The surface that this nanobody covered on its target, a GyrI-like domain-containing protein from Desulfovibrionaceae, centred on a helix bearing both charged and nonpolar side chains. Beside it lay a hydrophobic patch and an acidic loop.

Target sequence: MNVDIKMTGTHSIAYVRHTGPYMDCKTAWDELCAWAMPKGLLTPETLFFGIGHDDPEQTPEQDLRYDACITLRETPETEGNVQLGTIPAGQCAVALHVGPYETLGDSWREILKTWLPHSGHQYDCARASFEQYMNDPETTPPQELRTMLFVPIK

Starting nanobody: ELQLVESGGGLVQAGGSLTVSCAASGRPLSKFFNGWSRQAPGKERELVAGIFSSGFTSYADSVKGRFTISRDNAKNTLYLQMNSLKPEDTAMYYCAASKGWREVFGNYDKFDYWGQGTQVTVSG

In silico complex, binder last:
């Protein structure tokens, strides 16, 4: 695994929270984007983040929390389950995962449980880890999916 | 390959209602993001309604509360019910489909598949 240390900027976000198995998050994405699309909030500059708040190895599947997130340039009115939030700026350990989303857990385990303990850095508990989806899962073969992993560090 | 054929356009009085339909063949509409776009003379094309594979719907502010998009997966047909029609709704209405919604965000001419259009004219 190739890990880079980067400073990330602050992102204003809109998100929809999914509770339950992480594989069932598509409904949250569809709700978020159904809200965003007619408001002109989806542009070529829009970034797409996922925030998994719970370790699936330690949290019952029904209690797993995932945020489907898009970045915002302005503060819109919200509706339904759409909420506003922020991903704070800061130093992150960053790695690229190439492959099916089902294999993301292997890369997360490697960076958090193998790389980070030997890196000389500590996890920054004030910020959540997050992932960025670099290409569209609906038009990209699973083996070609690119996901950036972001671990807040100090 | 996916083919889209619209029908149901016509002349209607202001305040009236009209339903346009889009029959799809070759592939299931439910595997795509589906939309109704419209283009009035001298105007840019506008996405007025969309429906995701999950069934969530999205509407332009100009039609929200008046138009309803729906999909009948058994008939492989997309509908647009238009109520409380205004002269400003006069346009060519196009059925459209895309493999993914991300490719159409901010750029509504990026749909992968288009129908030929059906004219809706609102008088009065």
């Amino acid at each position: 695994m190739n890990v880079d240390i980067k400073m990330t900027g602050t992102h204003s976000i809109a998100y929809v929270r999914h509770t339950g198995p992480y594989m069932d998050c598509k409904t949250a994405w569809d709700e978020l984007c159904a809200w965003a699309m007619p408001k002109g909030l989806l542009t070529p500059e829009t970034l797409f983040f996922g925030i998994g708040h719970d370790d699936p190895e330690q949290t019952p599947e029904q209690d797993l929390r995932y945020d489907a997130c898009i970045t915002l340039r302005e503060t819109p009115e919200t509706e339904g389950n759409v909420q506003l939030g922020t991903i704070p700026a800061g130093q992150c350990a960053v790695a690229l995962h190439v492959g099916p989303y089902e294999t993301l857990g292997d890369s997360w385990r490697e960076i958090l449980k193998t790389w980070l303990p030997h890196s000389g850095h500590q996890y920054d508990c004030a910020r959540a880890s997050f992932e960025q989806y670099m290409n569209d899962p609906e038009t990209t073969p699973p083996q070609e999916l690119r996901t950036m992993l972001f671990v807040p560090i100090k | 390959e996916l083919q889209l054929v619209e029908s149901g356009g016509g002349l209607v009085q202001a305040g009236g209602s009209l339903t346009v339909s889009c029959a799809a063949s070759g592939r299931p509409l439910s595997k795509f993001f589906n939309g109704w776009s419209r283009q009035a003379p001298g105007k840019e094309r506008e996405l007025v309604a969309g429906i995701f594979s999950s069934g969530f719907t999205s509407y332009a502010d100009s039609v929200k509360g008046r138009f309803t998009i729906s999909r009948d997966n058994a008939k492989n047909t997309l509908y647009l019910q238009m109520n409380s029609l205004k002269p400003e709704d006069t346009a060519m209405y196009y059925c459209a489909a895309s493999k993914g919604w991300r490719e159409v965000f901010g750029n509504y001419d990026k749909f992968d598949y288009w129908g030929q259009g059906t004219q809706v004219t609102v008088s009065g």

Numbering is sequential along each chain, without an antibody scheme. The binder's CDR2 lay along the target helix from Lys26 to Ala34, while CDR3 reached Leu42 and Phe48 in the patch and Asp136 in the loop. All complexes were modelled, so every structure and outcome here is a prediction rather than a measurement. Each step began from the working design, the best one so far.

## Step 1: Trp101Arg

Trp101Arg, in CDR3, was predicted to weaken binding and was dropped. The tryptophan had rested against the target's Cys33, Leu42 and Phe48. The variant could not be placed reliably, so what arginine did in this setting remained unclear.

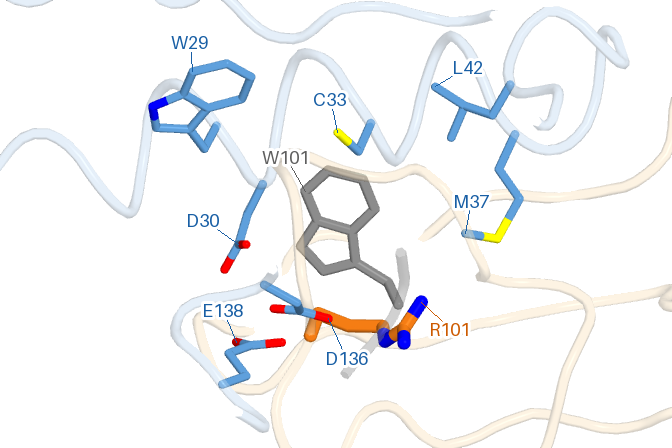
Trp101Arg laid onto the earlier pose, with the old side chain gray, the new one orange and target residues, including Asp30, Cys33 and Leu42, blue. Here and below, any dashes link polar atoms that lie close in one sampled model; the text counts only contacts that most of the models share.

## Step 2: Ser58Trp and Gly106Phe

Together, Ser58Trp in CDR2 and Gly106Phe in CDR3 were expected to reduce affinity greatly. Ser58 had hydrogen-bonded to the backbone of target Ala34, and Gly106 had grazed target Leu42. No dependable pose emerged, though a bulky ring in place of the serine hydroxyl plausibly disturbed that close approach.

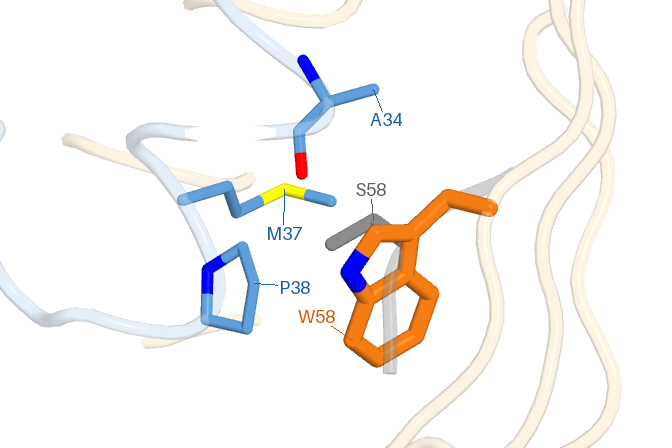
Ser58Trp beside target Ala34, Met37 and Pro38.

## Step 3: Ser53Arg

With Ser53Arg in CDR2, the nanobody was predicted to bind more weakly. The serine had hydrogen-bonded to target Lys26. Arginine may have been repelled by that lysine, but its placement was uncertain.

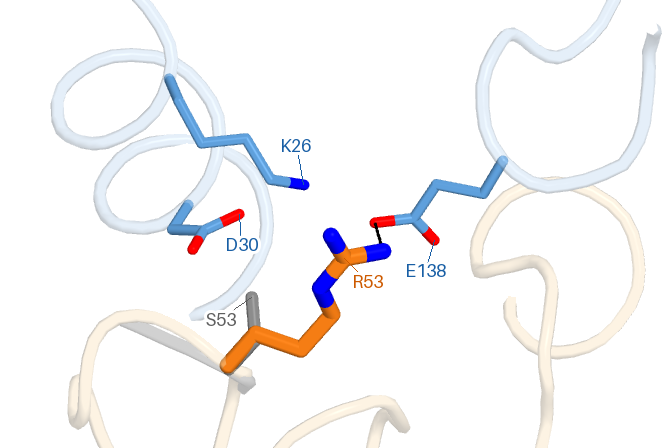
Ser53Arg with target Lys26, Asp30 and Glu138.

## Step 4: Phe56Tyr and Phe105Leu

Pairing Phe56Tyr in CDR2 with Phe105Leu in CDR3 was expected to reduce affinity. Phe56 had lain against target Thr27, Asp30 and Glu31, and Phe105 against Leu42, Thr43 and Phe48. The new pose was unreliable and neither edit could be singled out. The starting sequence remained the working design.

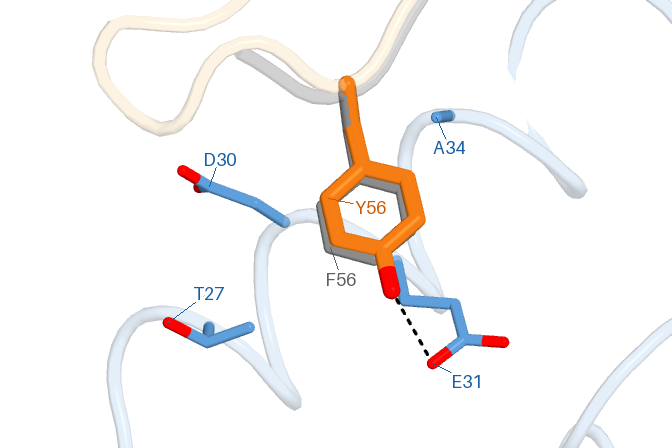
Phe56Tyr near target Thr27, Asp30 and Glu31.

## Step 5: Phe56Ile and Gly106Ile

The variant carrying Phe56Ile and Gly106Ile was predicted to bind more tightly and became the working design. Ile56 kept contact with target Asp30 and Glu31 but left Thr27. Ile106 met target Leu42, Thr43 and Pro44, where glycine had offered almost nothing.

Elsewhere, binder Phe105 gained target Cys33, binder Phe33 lost target Met37, and binder Ser54 lost part of its contact with Asp30. The newly covered surface may have outweighed these losses, although neither edit was tested alone.

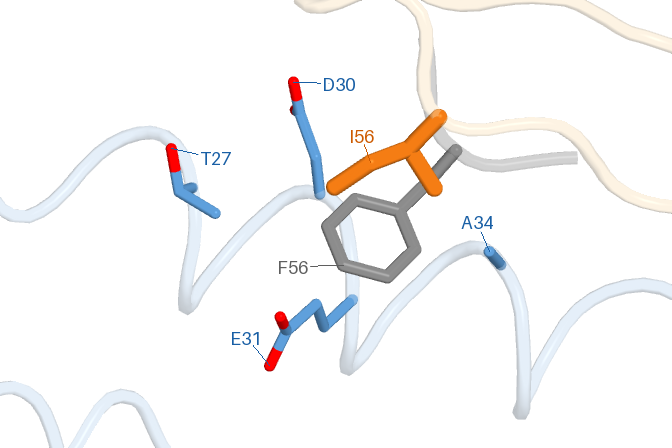
Phe56Ile near target Thr27, Asp30 and Glu31.

## Step 6: Phe105Leu

On its own, Phe105Leu was expected to enhance affinity greatly, and it was kept. Leucine touched the same target residues as phenylalanine had in the working design: Cys33, Met37 and Leu42. Binder Trp101, however, gained contact with target Trp29 and Leu42, suggesting that the smaller side chain let CDR3 settle better. The loss in step 4 had involved a second edit and a different background.

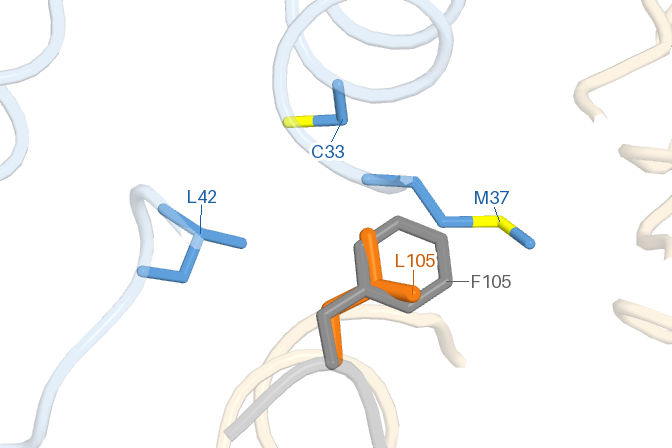
Phe105Leu among target Cys33, Met37 and Leu42.

## Step 7: Tyr59Arg and Arg102Tyr

Much weaker binding was predicted for Tyr59Arg in CDR2 with Arg102Tyr in CDR3. Position 59 still only brushed target Met37 and Pro38, and position 102 still met Phe48 and Asp136. Binder Trp101 lost its contacts with Trp29 and Leu42 and a hydrogen bond to Asp30, so the harm may have been indirect.

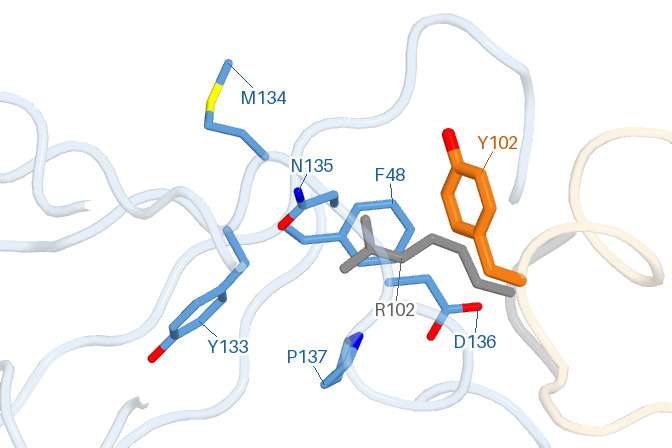
Arg102Tyr beside target Phe48 and Asp136.

## Step 8: Ser54Arg and Ile56Tyr

The CDR2 edits Ser54Arg and Ile56Tyr were expected to reduce affinity sharply. Arg54 replaced serine's hydrogen bond to target Asp30 with a salt bridge and touched Lys26, while Tyr56 added Thr27. Yet binder Ser53 and Trp101 lost their hydrogen bonds to Lys26 and Asp30, respectively. The larger side chains apparently cost their neighbours more than they added.

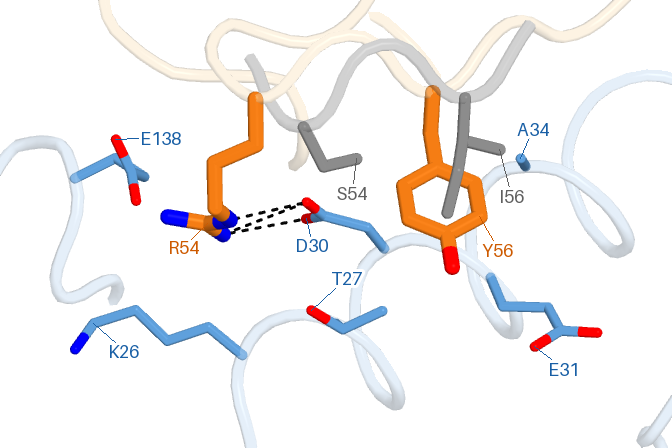
Ser54Arg and Ile56Tyr with target Lys26, Thr27, Asp30 and Glu31.

## Step 9: Gly100Arg and Leu105Val

With Gly100Arg and Leu105Val in CDR3, the design was predicted to bind far more weakly. Glycine had skimmed target Glu138, whereas arginine reached Thr139. Val105 kept Met37 and Leu42 but lost Cys33. Binder Phe33 regained Met37 as Ser58 lost it, and Trp101 lost Leu42 and its bond to Asp30. Valine may have been too short, though its effect was not isolated.

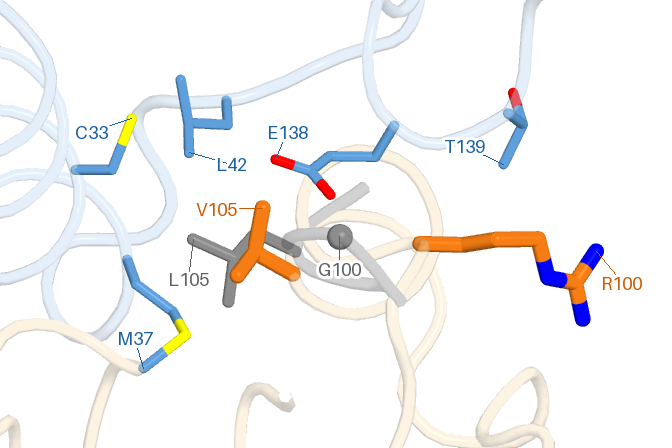
Leu105Val and Gly100Arg with target Cys33, Met37, Leu42 and Thr139.

## Step 10: Ser54Ala

Ser54Ala was expected to reduce affinity. Lacking the hydroxyl, alanine lost the hydrogen bond to target Asp30 and hardly reached that residue. Binder Trp101 also lost its bond to Asp30, suggesting that the serine supported a small polar network.

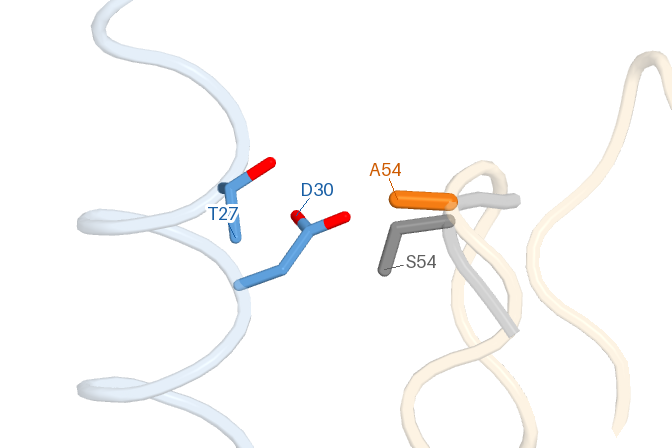
Ser54Ala beside target Thr27 and Asp30.

## Step 11: Arg102Lys

Arg102Lys left predicted affinity essentially unchanged, and arginine stayed. Both long, positively charged side chains lay against target Phe48 and Asp136, so arginine's particular head group seemed unnecessary.

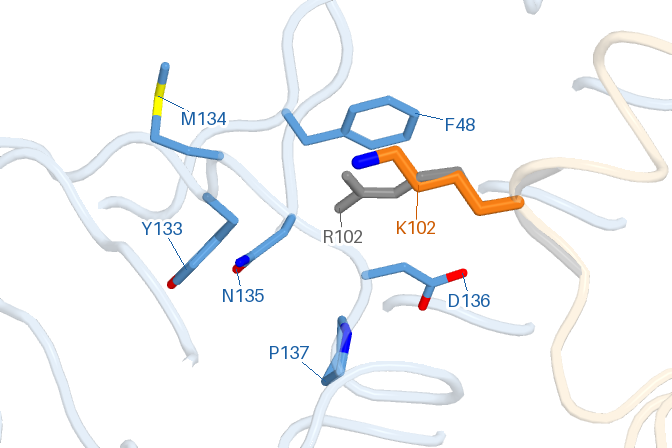
Arg102Lys beside target Phe48 and Asp136.

## Step 12: Ile56Tyr and Trp101Phe

Ile56Tyr with Trp101Phe was predicted to weaken binding. Tyr56 added target Thr27 and a hydrogen bond to Glu31, and binder Ser54 gained a backbone bond to Asp30. Phe101, however, kept only Cys33, losing Trp29, Leu42, Phe48 and the Asp30 hydrogen bond, for which it has no side-chain donor. Binder Leu105 also lost Cys33. The CDR3 losses probably outweighed the CDR2 gains.

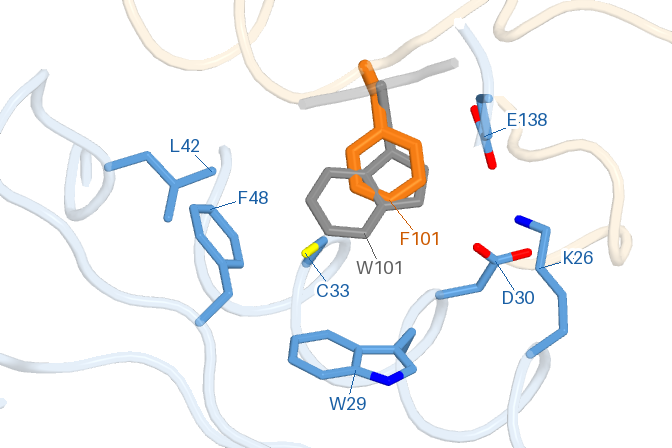
Trp101Phe among target Trp29, Asp30, Cys33, Leu42 and Phe48.

## Step 13: Phe52Lys and Ile56Tyr

A large drop in affinity was expected from Phe52Lys with Ile56Tyr. In CDR2, Phe52 had covered target Asp30, Cys33 and Ala34, and Ile56 had met Asp30 and Glu31. Lysine may have suited that partly nonpolar surface poorly, but there was no trustworthy pose to confirm this.

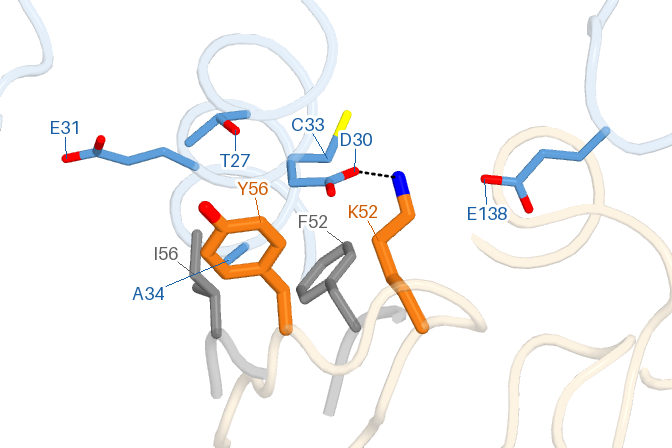
Phe52Lys and Ile56Tyr with target Asp30, Glu31, Cys33 and Ala34.

## Step 14: Trp101Arg and Tyr108Pro

The CDR3 edits Trp101Arg and Tyr108Pro were expected to enhance affinity, and both were carried forward. Arg101 gave up target Trp29, Leu42 and Phe48 but kept Cys33. Despite lying near the positive Lys26, it formed salt bridges with Asp30 and Glu138 and a backbone hydrogen bond to Glu138. Binder Ser54 gained a backbone bond to Asp30.

Tyr108 had grazed target Met37, and proline made no lasting contact. Since Trp101Arg had fared worse in step 1, the proline or the previously kept edits may have helped position the arginine.

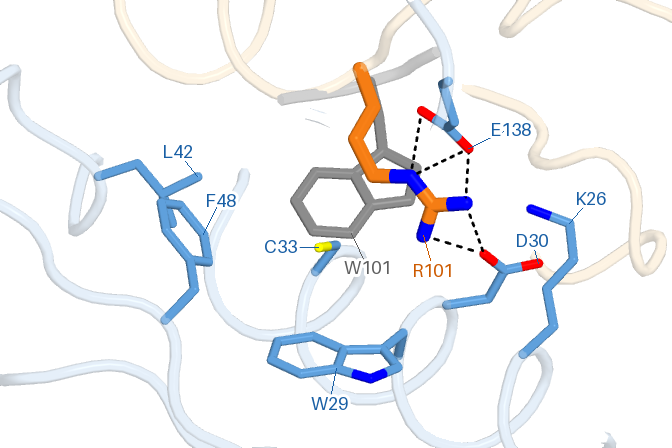
Trp101Arg among target Lys26, Asp30, Cys33 and Glu138.

## Step 15: Phe52Leu

The Phe52Leu variant was predicted to bind much more weakly. Leucine retained target Asp30 but lost Cys33 and Ala34. Its CDR2 neighbours loosened too: Ser53 lost its bond to Lys26, Ser54 its backbone bond to Asp30, and Ile56 its contact with Glu31. The broad aromatic ring seemed to seat the whole loop.

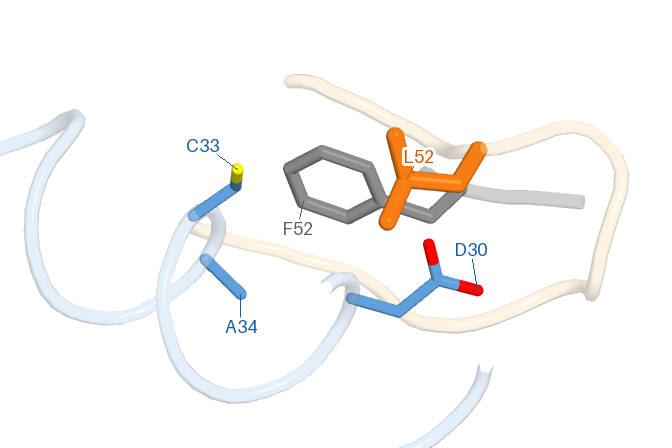
Phe52Leu beside target Asp30, Cys33 and Ala34.

## Step 16: Thr57Arg and Tyr59Trp

Thr57Arg and Tyr59Trp, both in CDR2, were expected to reduce affinity. Before and after, position 57 only skimmed target Ala34, as position 59 did Met37 and Pro38. The contacts did not explain the result.

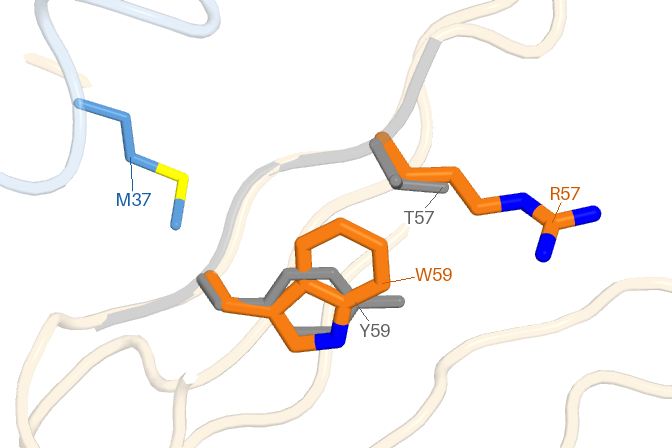
Thr57Arg and Tyr59Trp with target Met37.

## Step 17: Arg101Phe and Arg102Phe

Weaker binding was predicted for Arg101Phe with Arg102Phe. Phe101 touched only target Cys33, forfeiting the salt bridges. Phe102 kept Phe48 and exchanged Asp136 for Trp29 and Cys33. Binder Ser53 lost its bond to Lys26, and Ser54 its backbone bond to Asp30. Added nonpolar contact apparently could not repay the polar losses.

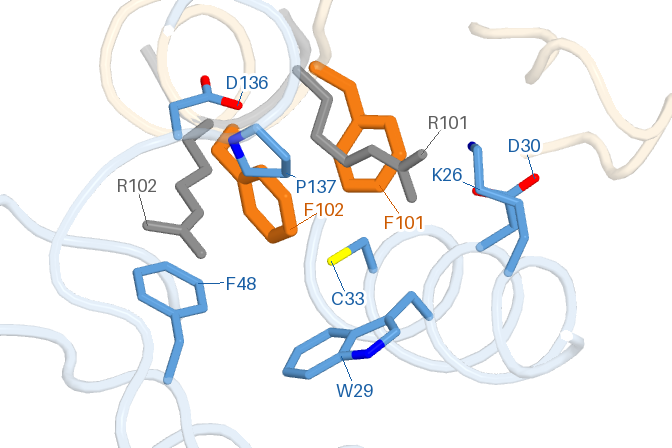
Arg101Phe and Arg102Phe with target Trp29, Asp30, Cys33, Phe48 and Asp136.

## The resulting design

The best design came from step 14. It carried Phe56Ile, Trp101Arg, Phe105Leu, Gly106Ile and Tyr108Pro, had a confidently modelled interface, and was predicted to bind far more tightly than the start.

Final nanobody: ELQLVESGGGLVQAGGSLTVSCAASGRPLSKFFNGWSRQAPGKERELVAGIFSSGITSYADSVKGRFTISRDNAKNTLYLQMNSLKPEDTAMYYCAASKGRREVLINPDKFDYWGQGTQVTVSG

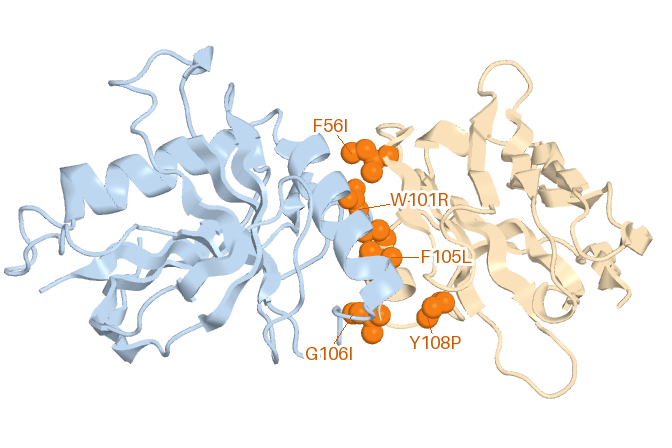
The whole final complex, with the target pale blue, the binder pale orange and the side chains changed from the start as orange spheres.

Along the target helix, the predictions favored a binder with aromatic Phe52 over Cys33 and Ala34, flanked by small hydrogen-bonding serines at 53, 54 and 58. Around target Leu42 they favored medium-sized aliphatic side chains: leucine at 105, the only isolated improvement, and isoleucine at 106, which arrived with Ile56. In the final, Pro108-containing loop, they favored arginine at 101 bridging target Asp30 and Glu138, while arginine and lysine had served about equally at 102.

The predictions disfavored replacing the Phe52 ring or removing the Ser54 hydroxyl. Arginine in CDR2, tyrosine at 56, phenylalanine at 101, aromatics at 102 and valine at 105 appeared only in variants predicted to bind more weakly, though nearly always alongside another edit. Overall, they favored side chains that fitted their own patch while preserving their neighbours' hydrogen bonds around target Asp30.